# Editing an antibody Fv against a GreA/GreB domain protein

A loop leucine, flanked by a tyrosine and a serine, lay where both antibody chains met the target, a transcription elongation factor GreA/GreB C-terminal domain-containing protein from Candidatus Buchananbacteria. Nothing was measured: all structures and binding effects were computed predictions.

Target: MPKEITIGSKIIIEINGQIKNLQIVGSADVDVNHGKISYLSPIGESLLGRKVGEIVEVKLANGKVIKTRIVKIY

Starting Fv: VH: EVQLVESGGGLVQPGRSLTLSCGASGFSVSDSSMHWVRQAPGKGLEWVSGILPNGTIMGYADSVKGRFIISRDNAKNSLYLHMRSLTAEDTALYYCAKAKSGRGGSIMSLAYWGQGTLVTVSS VL: QSVLTQPPSVSAAPGQKVAISCSGSTSNIGLNYVSWYQQFPGTAPKLLLYDNDERPSGIPDRFSGSKSGTSATLGITGLQTGDEAVYFCSTVDISREVGLFGGGTKLTVL

Here is the predicted structure of the unmutated complex.
Amino acid sequence: MPKEITIGSKIIIEINGQIKNLQIVGSADVDVNHGKISYLSPIGESLLGRKVGEIVEVKLANGKVIKTRIVKIY
Amino acid sequence: EVQLVESGGGLVQPGRSLTLSCGASGFSVSDSSMHWVRQAPGKGLEWVSGILPNGTIMGYADSVKGRFIISRDNAKNSLYLHMRSLTAEDTALYYCAKAKSGRGGSIMSLAYWGQGTLVTVSS
Amino acid sequence: QSVLTQPPSVSAAPGQKVAISCSGSTSNIGLNYVSWYQQFPGTAPKLLLYDNDERPSGIPDRFSGSKSGTSATLGITGLQTGDEAVYFCSTVDISREVGLFGGGTKLTVL
């Protein structure tokens, strides 16, 4: 059964060849310095429901578009 | 081809319960976030609640917390709003809305709306 | 009273332009996308702009959006009498975990 990203998921994504570790959390548990991002943020909402191997384009709040690839879902 | 049809509104006494339904066609209700938005006569729009594609409930407006419950039935392709302890302040036209399809973007990009179902809470 | 603050009304002559502001906070407009809706009397709202400045198919380019800090702006140029409607801004408040609408701005084209 392929895993999908949900609230609580710890994930690895790739942006511009760089690996980032994130955890999707509820708003009470946000800690940007430790990679805990809200499921309601632009990045978090774009990643919900995604699976390993998917490429997701995220428009950041400042208008910049980043391309992410889902590498791993714990 | 996307269509949303709300039903279940009507005249109801204060303190009573009512369930609104939104039948969806042309898409699966789990394809994007789905929302209830209400508008009291002559007033602006008030977001009531939303449910994300994976079934996570986004929250509730303060005015309805503890009294209203959003739910979704994927097999019936329907969205529901279960309303309890109704008061006159709940009188409004209740819209069902669907966020636009596709990846990225805001949960609140509500591209499709039904016609609304009127709830009147009066003695 | 609304968390997102809009002027209650604006007006201008046909052919002119207007800007409609929407002021919020870091937890909503600052950190998330803004959408705009147009509503004519007796009809459901229509999505006018999403993701701050993107137009759905069928929306002419005289409608534009921008965002700076915790404020967003809807711009309308080449005003037509058919643009007379109420305009709502909308976003998600991340800290409150709710959707928000502004109080609405009635546009009159005189």

Numbering ran sequentially along each chain, without an antibody scheme. Target L40, that leucine, was surrounded by VH M58 and I107 and by VL V92, I94 and E97. VH L52 rested on target Y39, and VL E54 paired with target K59. Each variant was compared with the best design so far, called the parent sequence.

## 1. VL V92->W and E97->Y

VL V92->W with E97->Y came out behind in the prediction and was dropped. Both original residues had touched target L40, and VL E97 had also hydrogen-bonded to target S27. The variant could not be placed reliably, so crowding by two large rings was only a possible explanation.

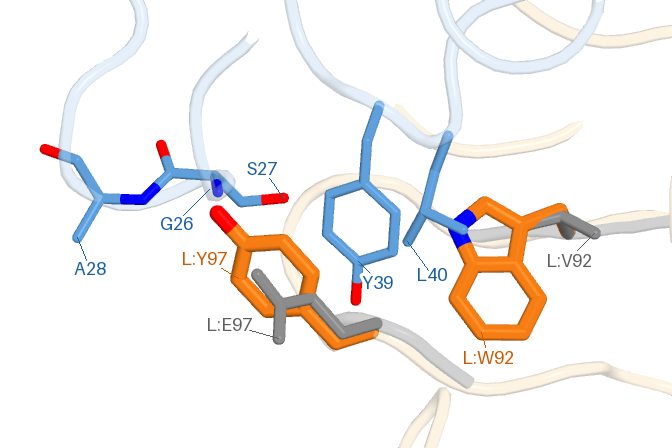
VL V92->W and E97->Y overlaid on the parent's pose near target S27, Y39 and L40, with old side chains gray, new ones orange and the target blue. These views use one predicted model apiece and draw its polar contacts as dashes; only those that persist from model to model count as bonds in the text.

## 2. VH G104->S and VL Y33->E

VH G104->S with VL Y33->E was computed to be unfavorable and was discarded. The tyrosine had covered target P42, K59 and L60, while the glycine had grazed target S46 and E57. No dependable binding geometry emerged to separate the two effects.

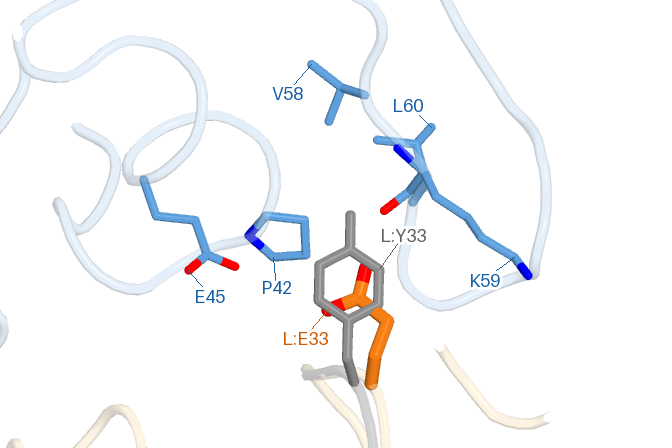
VL Y33->E beside target P42, K59 and L60.

## 3. VH R103->Y

VH R103->Y left the prediction essentially unchanged, so the parent sequence stood. This CDR-H3 arginine had formed a salt bridge with target E54 but lay against the like-charged target R50. Tyrosine settled on target L48 and G49, perhaps giving up an attraction and a repulsion together.

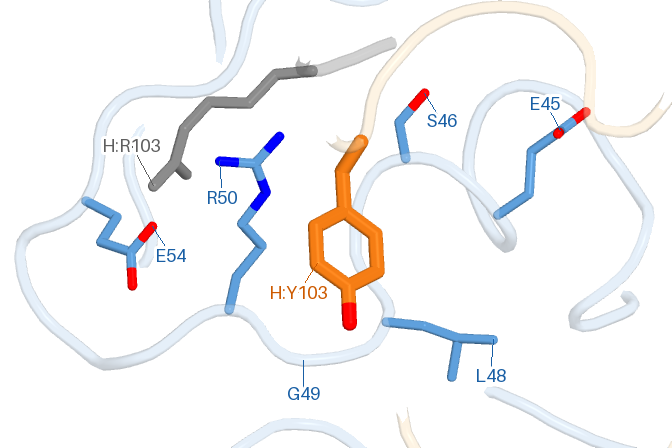
VH R103->Y near target L48, G49, R50 and E54.

## 4. VH R103->V and VL Y33->S

VH R103->V with VL Y33->S came out about level and was not kept. Valine touched target E57, while serine retained none of the tyrosine's contacts. The ring appeared dispensable, unless the valine offset its loss.

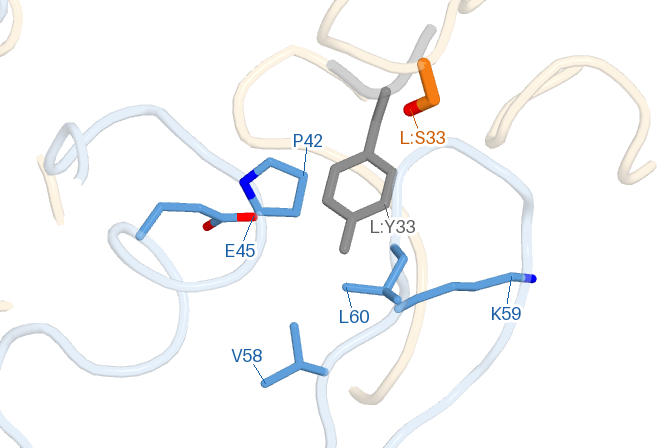
VL Y33->S beside target P42, K59 and L60.

## 5. VL Y33->F and V98->A

VL Y33->F with V98->A came out far ahead in the prediction and became the parent sequence. Phenylalanine lacked the tyrosine's hydrogen bond to the target K59 backbone, but kept its packing and extended it to target A61. A fully nonpolar side chain may have suited this patch. VL position 98 had no lasting contact either way, though an indirect contribution remained possible.

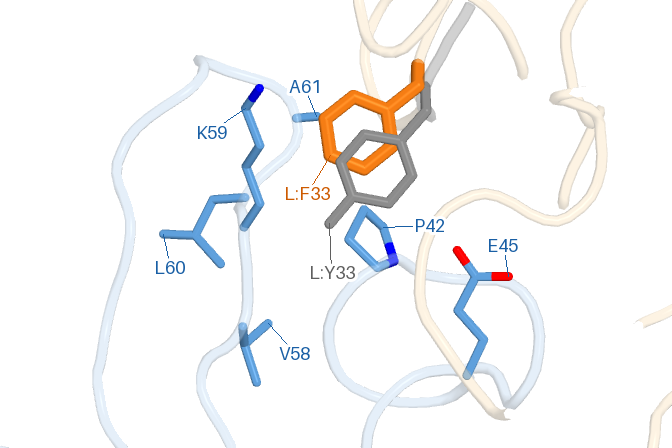
VL Y33->F with target P42, K59, L60 and A61.

## 6. VH S33->R and N54->T

VH S33->R and N54->T were together computed to be favorable, and both were carried forward. In CDR-H1, arginine formed a salt bridge with target E45, where the short serine had made no stable contact. In CDR-H2, threonine packed against target L48, which asparagine had only brushed. Either gain could have accounted for the result.

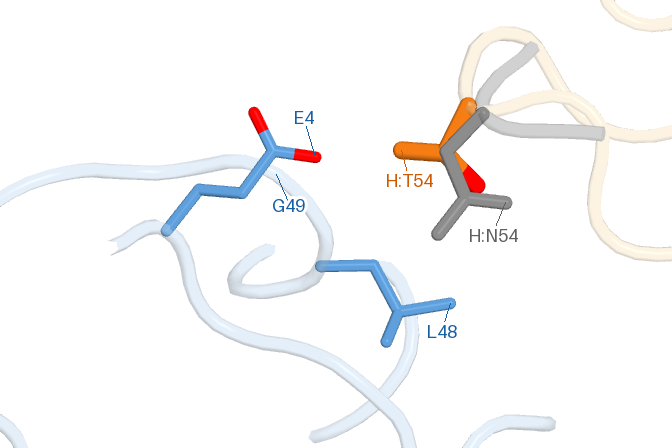
VH N54->T near target E4, L48 and G49.

## 7. VH G102->Y and VL D51->S

With VH G102->Y and VL D51->S, the variant fell far behind in the prediction and was dropped. Serine lost the aspartate's salt bridge to target K59, although VL D53 formed one instead. Tyrosine found no partner where glycine had skimmed target E45. Since the charge pairing was replaced, a disturbed CDR-H3 loop seemed the likelier cause.

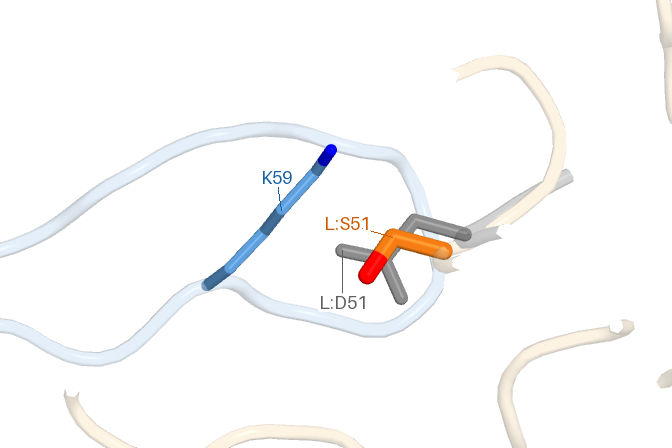
VL D51->S beside target K59.

## 8. VH R103->D and VL V92->T

VH R103->D with VL V92->T was computed to be unfavorable, leaving the parent sequence in place. Aspartate turned the repulsion with target R50 into a salt bridge. Threonine still touched target L40, but placing a hydroxyl against that leucine may have cost more than the new bridge offered.

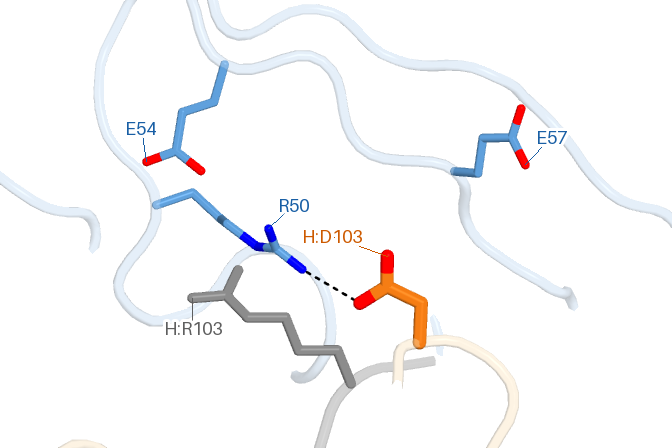
VH R103->D near target R50, E54 and E57.

## 9. VL L31->A

VL L31->A made little difference to the prediction and was not adopted. Both side chains only grazed target P42 and A61, consistent with a peripheral position.

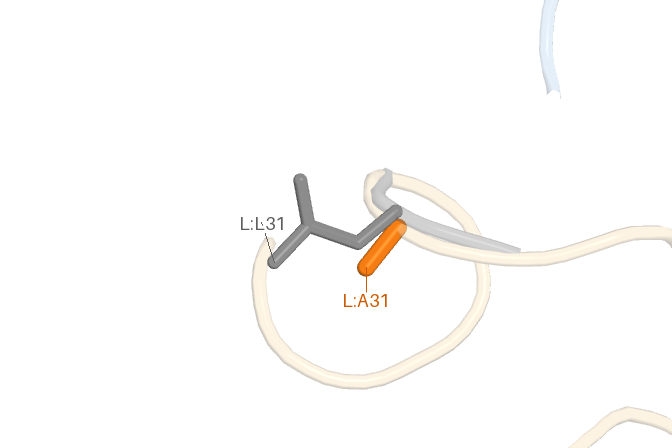
VL L31->A, with no target residue near enough to draw.

## 10. VH R33->Y and I107->L

VH R33->Y with I107->L was computed to be strongly unfavorable and was rejected. Leucine preserved the packing on target L40 and E45 and added a backbone hydrogen bond to the latter. Tyrosine, however, could not replace the salt bridge to target E45, a plausible source of the loss. Contacts with target Y39 and L48 also disappeared elsewhere.

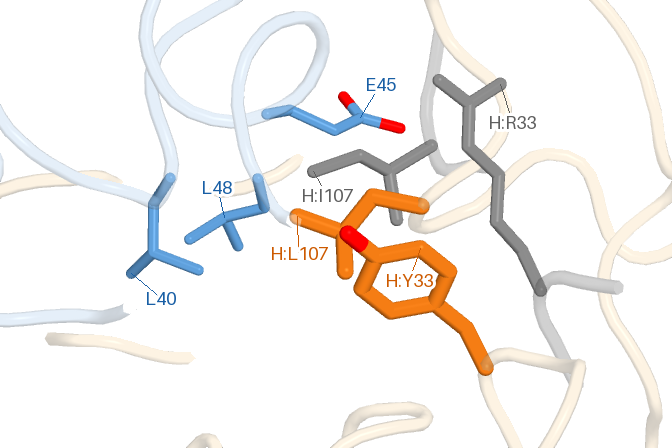
VH R33->Y and I107->L with target L40, E45 and L48.

## 11. VH L52->I, VH I57->V and VL I94->V

VH L52->I, VH I57->V and VL I94->V came out far behind in the prediction, and none was kept. VH position 52 shifted from target Y39 to L48, and VL position 94 lost target S41. Although VH V57 now touched target Y39, VH T56 lost its packing there and VH M58 its backbone hydrogen bond. These conservative edits apparently unsettled the fit of CDR-H2.

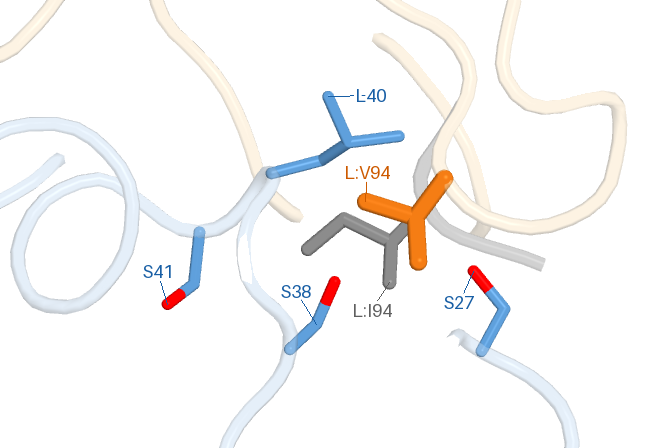
VL I94->V near target S27, L40 and S41.

## 12. VH R103->L and VL N52->L

VH R103->L with VL N52->L was computed to be markedly unfavorable and was set aside. VH position 103 moved from target R50 to E57 and V65, while VL position 52 lost its hydrogen bond to the target A61 backbone. Because the arginine had tolerated other uncharged replacements, that missing bond was the stronger suspect.

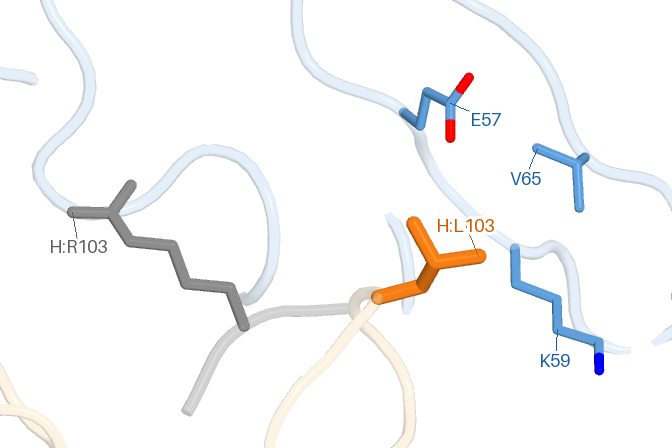
VH R103->L near target E57, K59 and V65, with the old binder overlaid on the new pose.

## 13. VH I57->W

VH I57->W put the variant far behind in the prediction and was discarded. Isoleucine had scarcely reached target Y39, whereas tryptophan lay against both target Y39 and L40. Its bulk seemed to displace its neighbors: VH T56 left the tyrosine, and VH M58 lost both its backbone hydrogen bond there and its contact with the leucine.

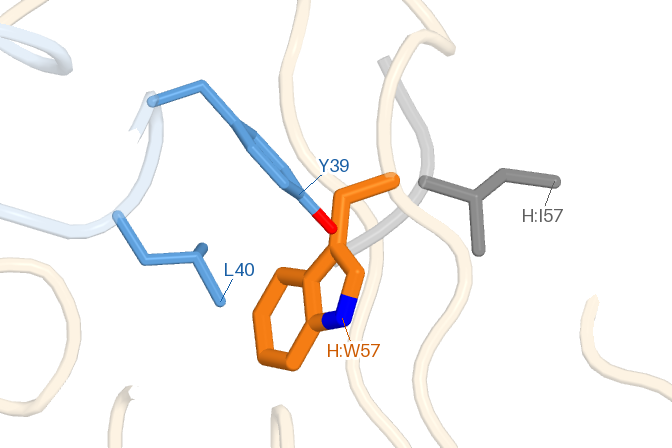
VH I57->W beside target Y39 and L40.

## 14. VL D51->Y

VL D51->Y was computed to be roughly neutral, and the parent sequence stayed. Tyrosine kept the packing on target K59 without the salt bridge, while VH R33 and G105 gained contacts with target E45. That bridge therefore appeared replaceable.

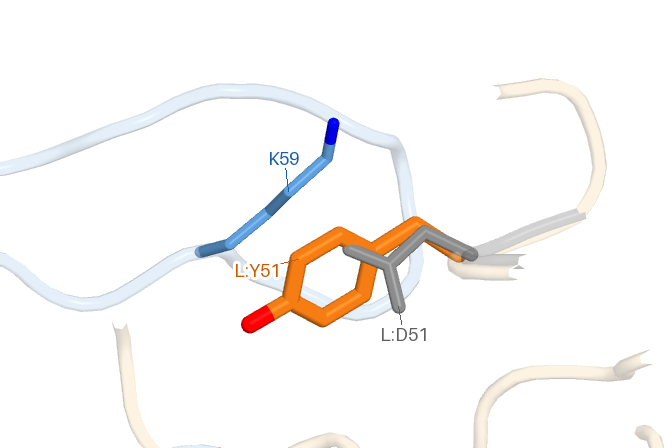
VL D51->Y beside target K59.

## 15. VH L52->F, VH G105->N and VL S95->N

VH L52->F, VH G105->N and VL S95->N came out behind in the prediction and were dropped. Phenylalanine reached beyond target Y39 to L40, E45 and L48. Neither asparagine made a firm contact, and the backbone hydrogen bond from VL position 95 to target S27 vanished. The contacts did not single out a cause.

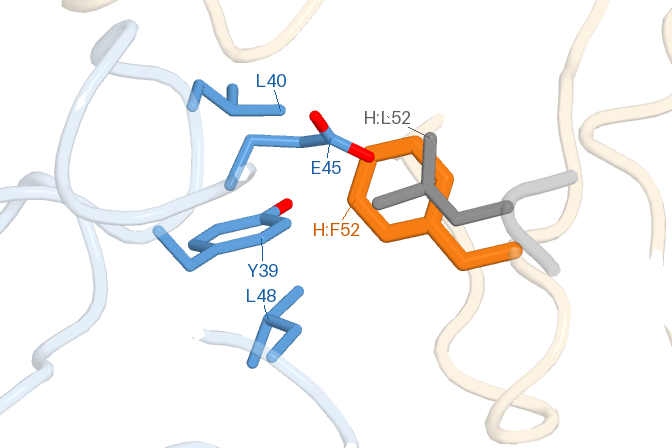
VH L52->F among target Y39, L40, E45 and L48.

## 16. VH R33->Y and G102->N

VH R33->Y with G102->N was computed to be highly unfavorable and was not retained. The salt bridge to target E45 became a hydrogen bond, and asparagine found no steady partner. Each position had featured in an earlier large loss, so the charge, the glycine or both may have mattered.

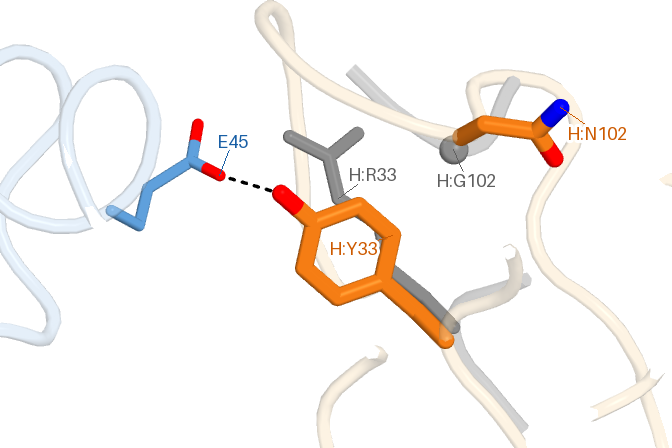
VH R33->Y and G102->N around target E45.

## 17. VH P53->R, VL G30->E and VL S95->A

VH P53->R, VL G30->E and VL S95->A came out ahead in the prediction and entered the parent sequence. Proline had only skimmed target E45, whereas arginine hydrogen-bonded to the target L48 backbone, despite approaching target R50. VH R33 and L52 gained packing on target E45, and VL K67 bonded to the target A61 backbone. VL E30 made only glancing contact and VL A95 lost the bond to target S27, making arginine a plausible but unisolated contributor.

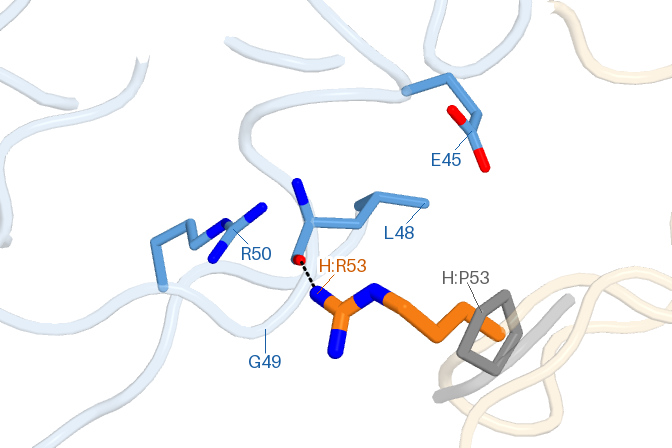
VH P53->R near target E45, L48 and R50.

## 18. VL F33->L

VL F33->L was computed to be favorable and was kept. Leucine retained target P42, K59 and A61 but released L60. VL N32 gained packing on target P42. At target K59, VL D51 exchanged its salt bridge for a backbone hydrogen bond, and VL D53 took up the charge pairing. The smaller nonpolar side chain perhaps let these loops settle closer.

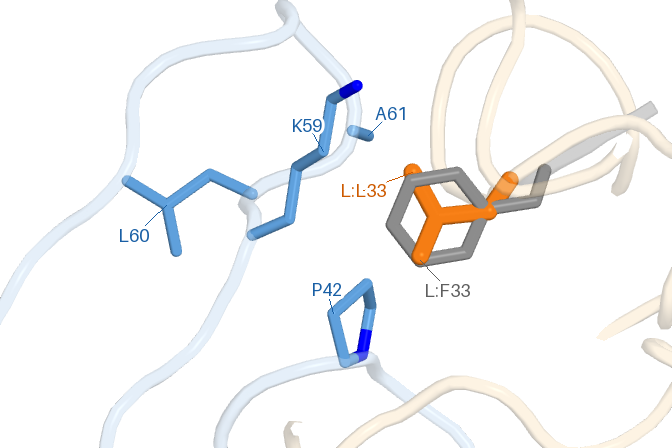
VL F33->L with target P42, K59, L60 and A61.

## What this target wanted from a binder

The best design carried VH S33->R, P53->R and N54->T with VL G30->E, Y33->L, S95->A and V98->A. It came out far ahead of the start in the prediction, with a confidently modelled interface.

Final Fv: VH: EVQLVESGGGLVQPGRSLTLSCGASGFSVSDSRMHWVRQAPGKGLEWVSGILRTGTIMGYADSVKGRFIISRDNAKNSLYLHMRSLTAEDTALYYCAKAKSGRGGSIMSLAYWGQGTLVTVSS VL: QSVLTQPPSVSAAPGQKVAISCSGSTSNIELNLVSWYQQFPGTAPKLLLYDNDERPSGIPDRFSGSKSGTSATLGITGLQTGDEAVYFCSTVDIAREAGLFGGGTKLTVL

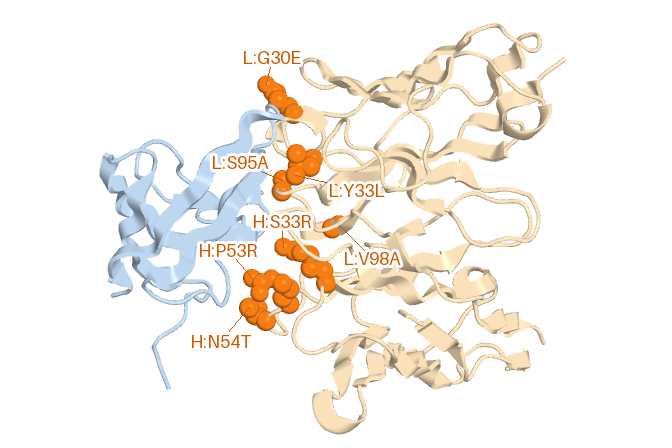
The final complex, with the target pale blue, the binder pale orange and side chains differing from the start as orange spheres.

The predictions favored nonpolar packing around target L40, supplied by VH I107 and VL V92 and I94, with VL N32 bonding to its backbone and VL E97 to target S27. At VL position 33, facing target P42, K59 and A61, they preferred a nonpolar side chain, with leucine ahead of phenylalanine.

Around this core, they favored complementary charges: VH R33 against target E45, and acidic CDR-L2 residues around target K59. The best model also had VH R53 and VL N52 bonding to the target backbone, VH T54 on target L48, and VH L52, T56 and M58 holding target Y39. VH position 103 and VL positions 31 and 51 tolerated some change.

The clearest thing to avoid was tryptophan's bulk at VH position 57. Combined edits also argued, less directly, against replacing the CDR-H3 glycines, removing VH R33 or VL N52, or putting a large or polar side chain at VL position 92. New contacts did not reliably improve predicted binding, especially when established ones were lost.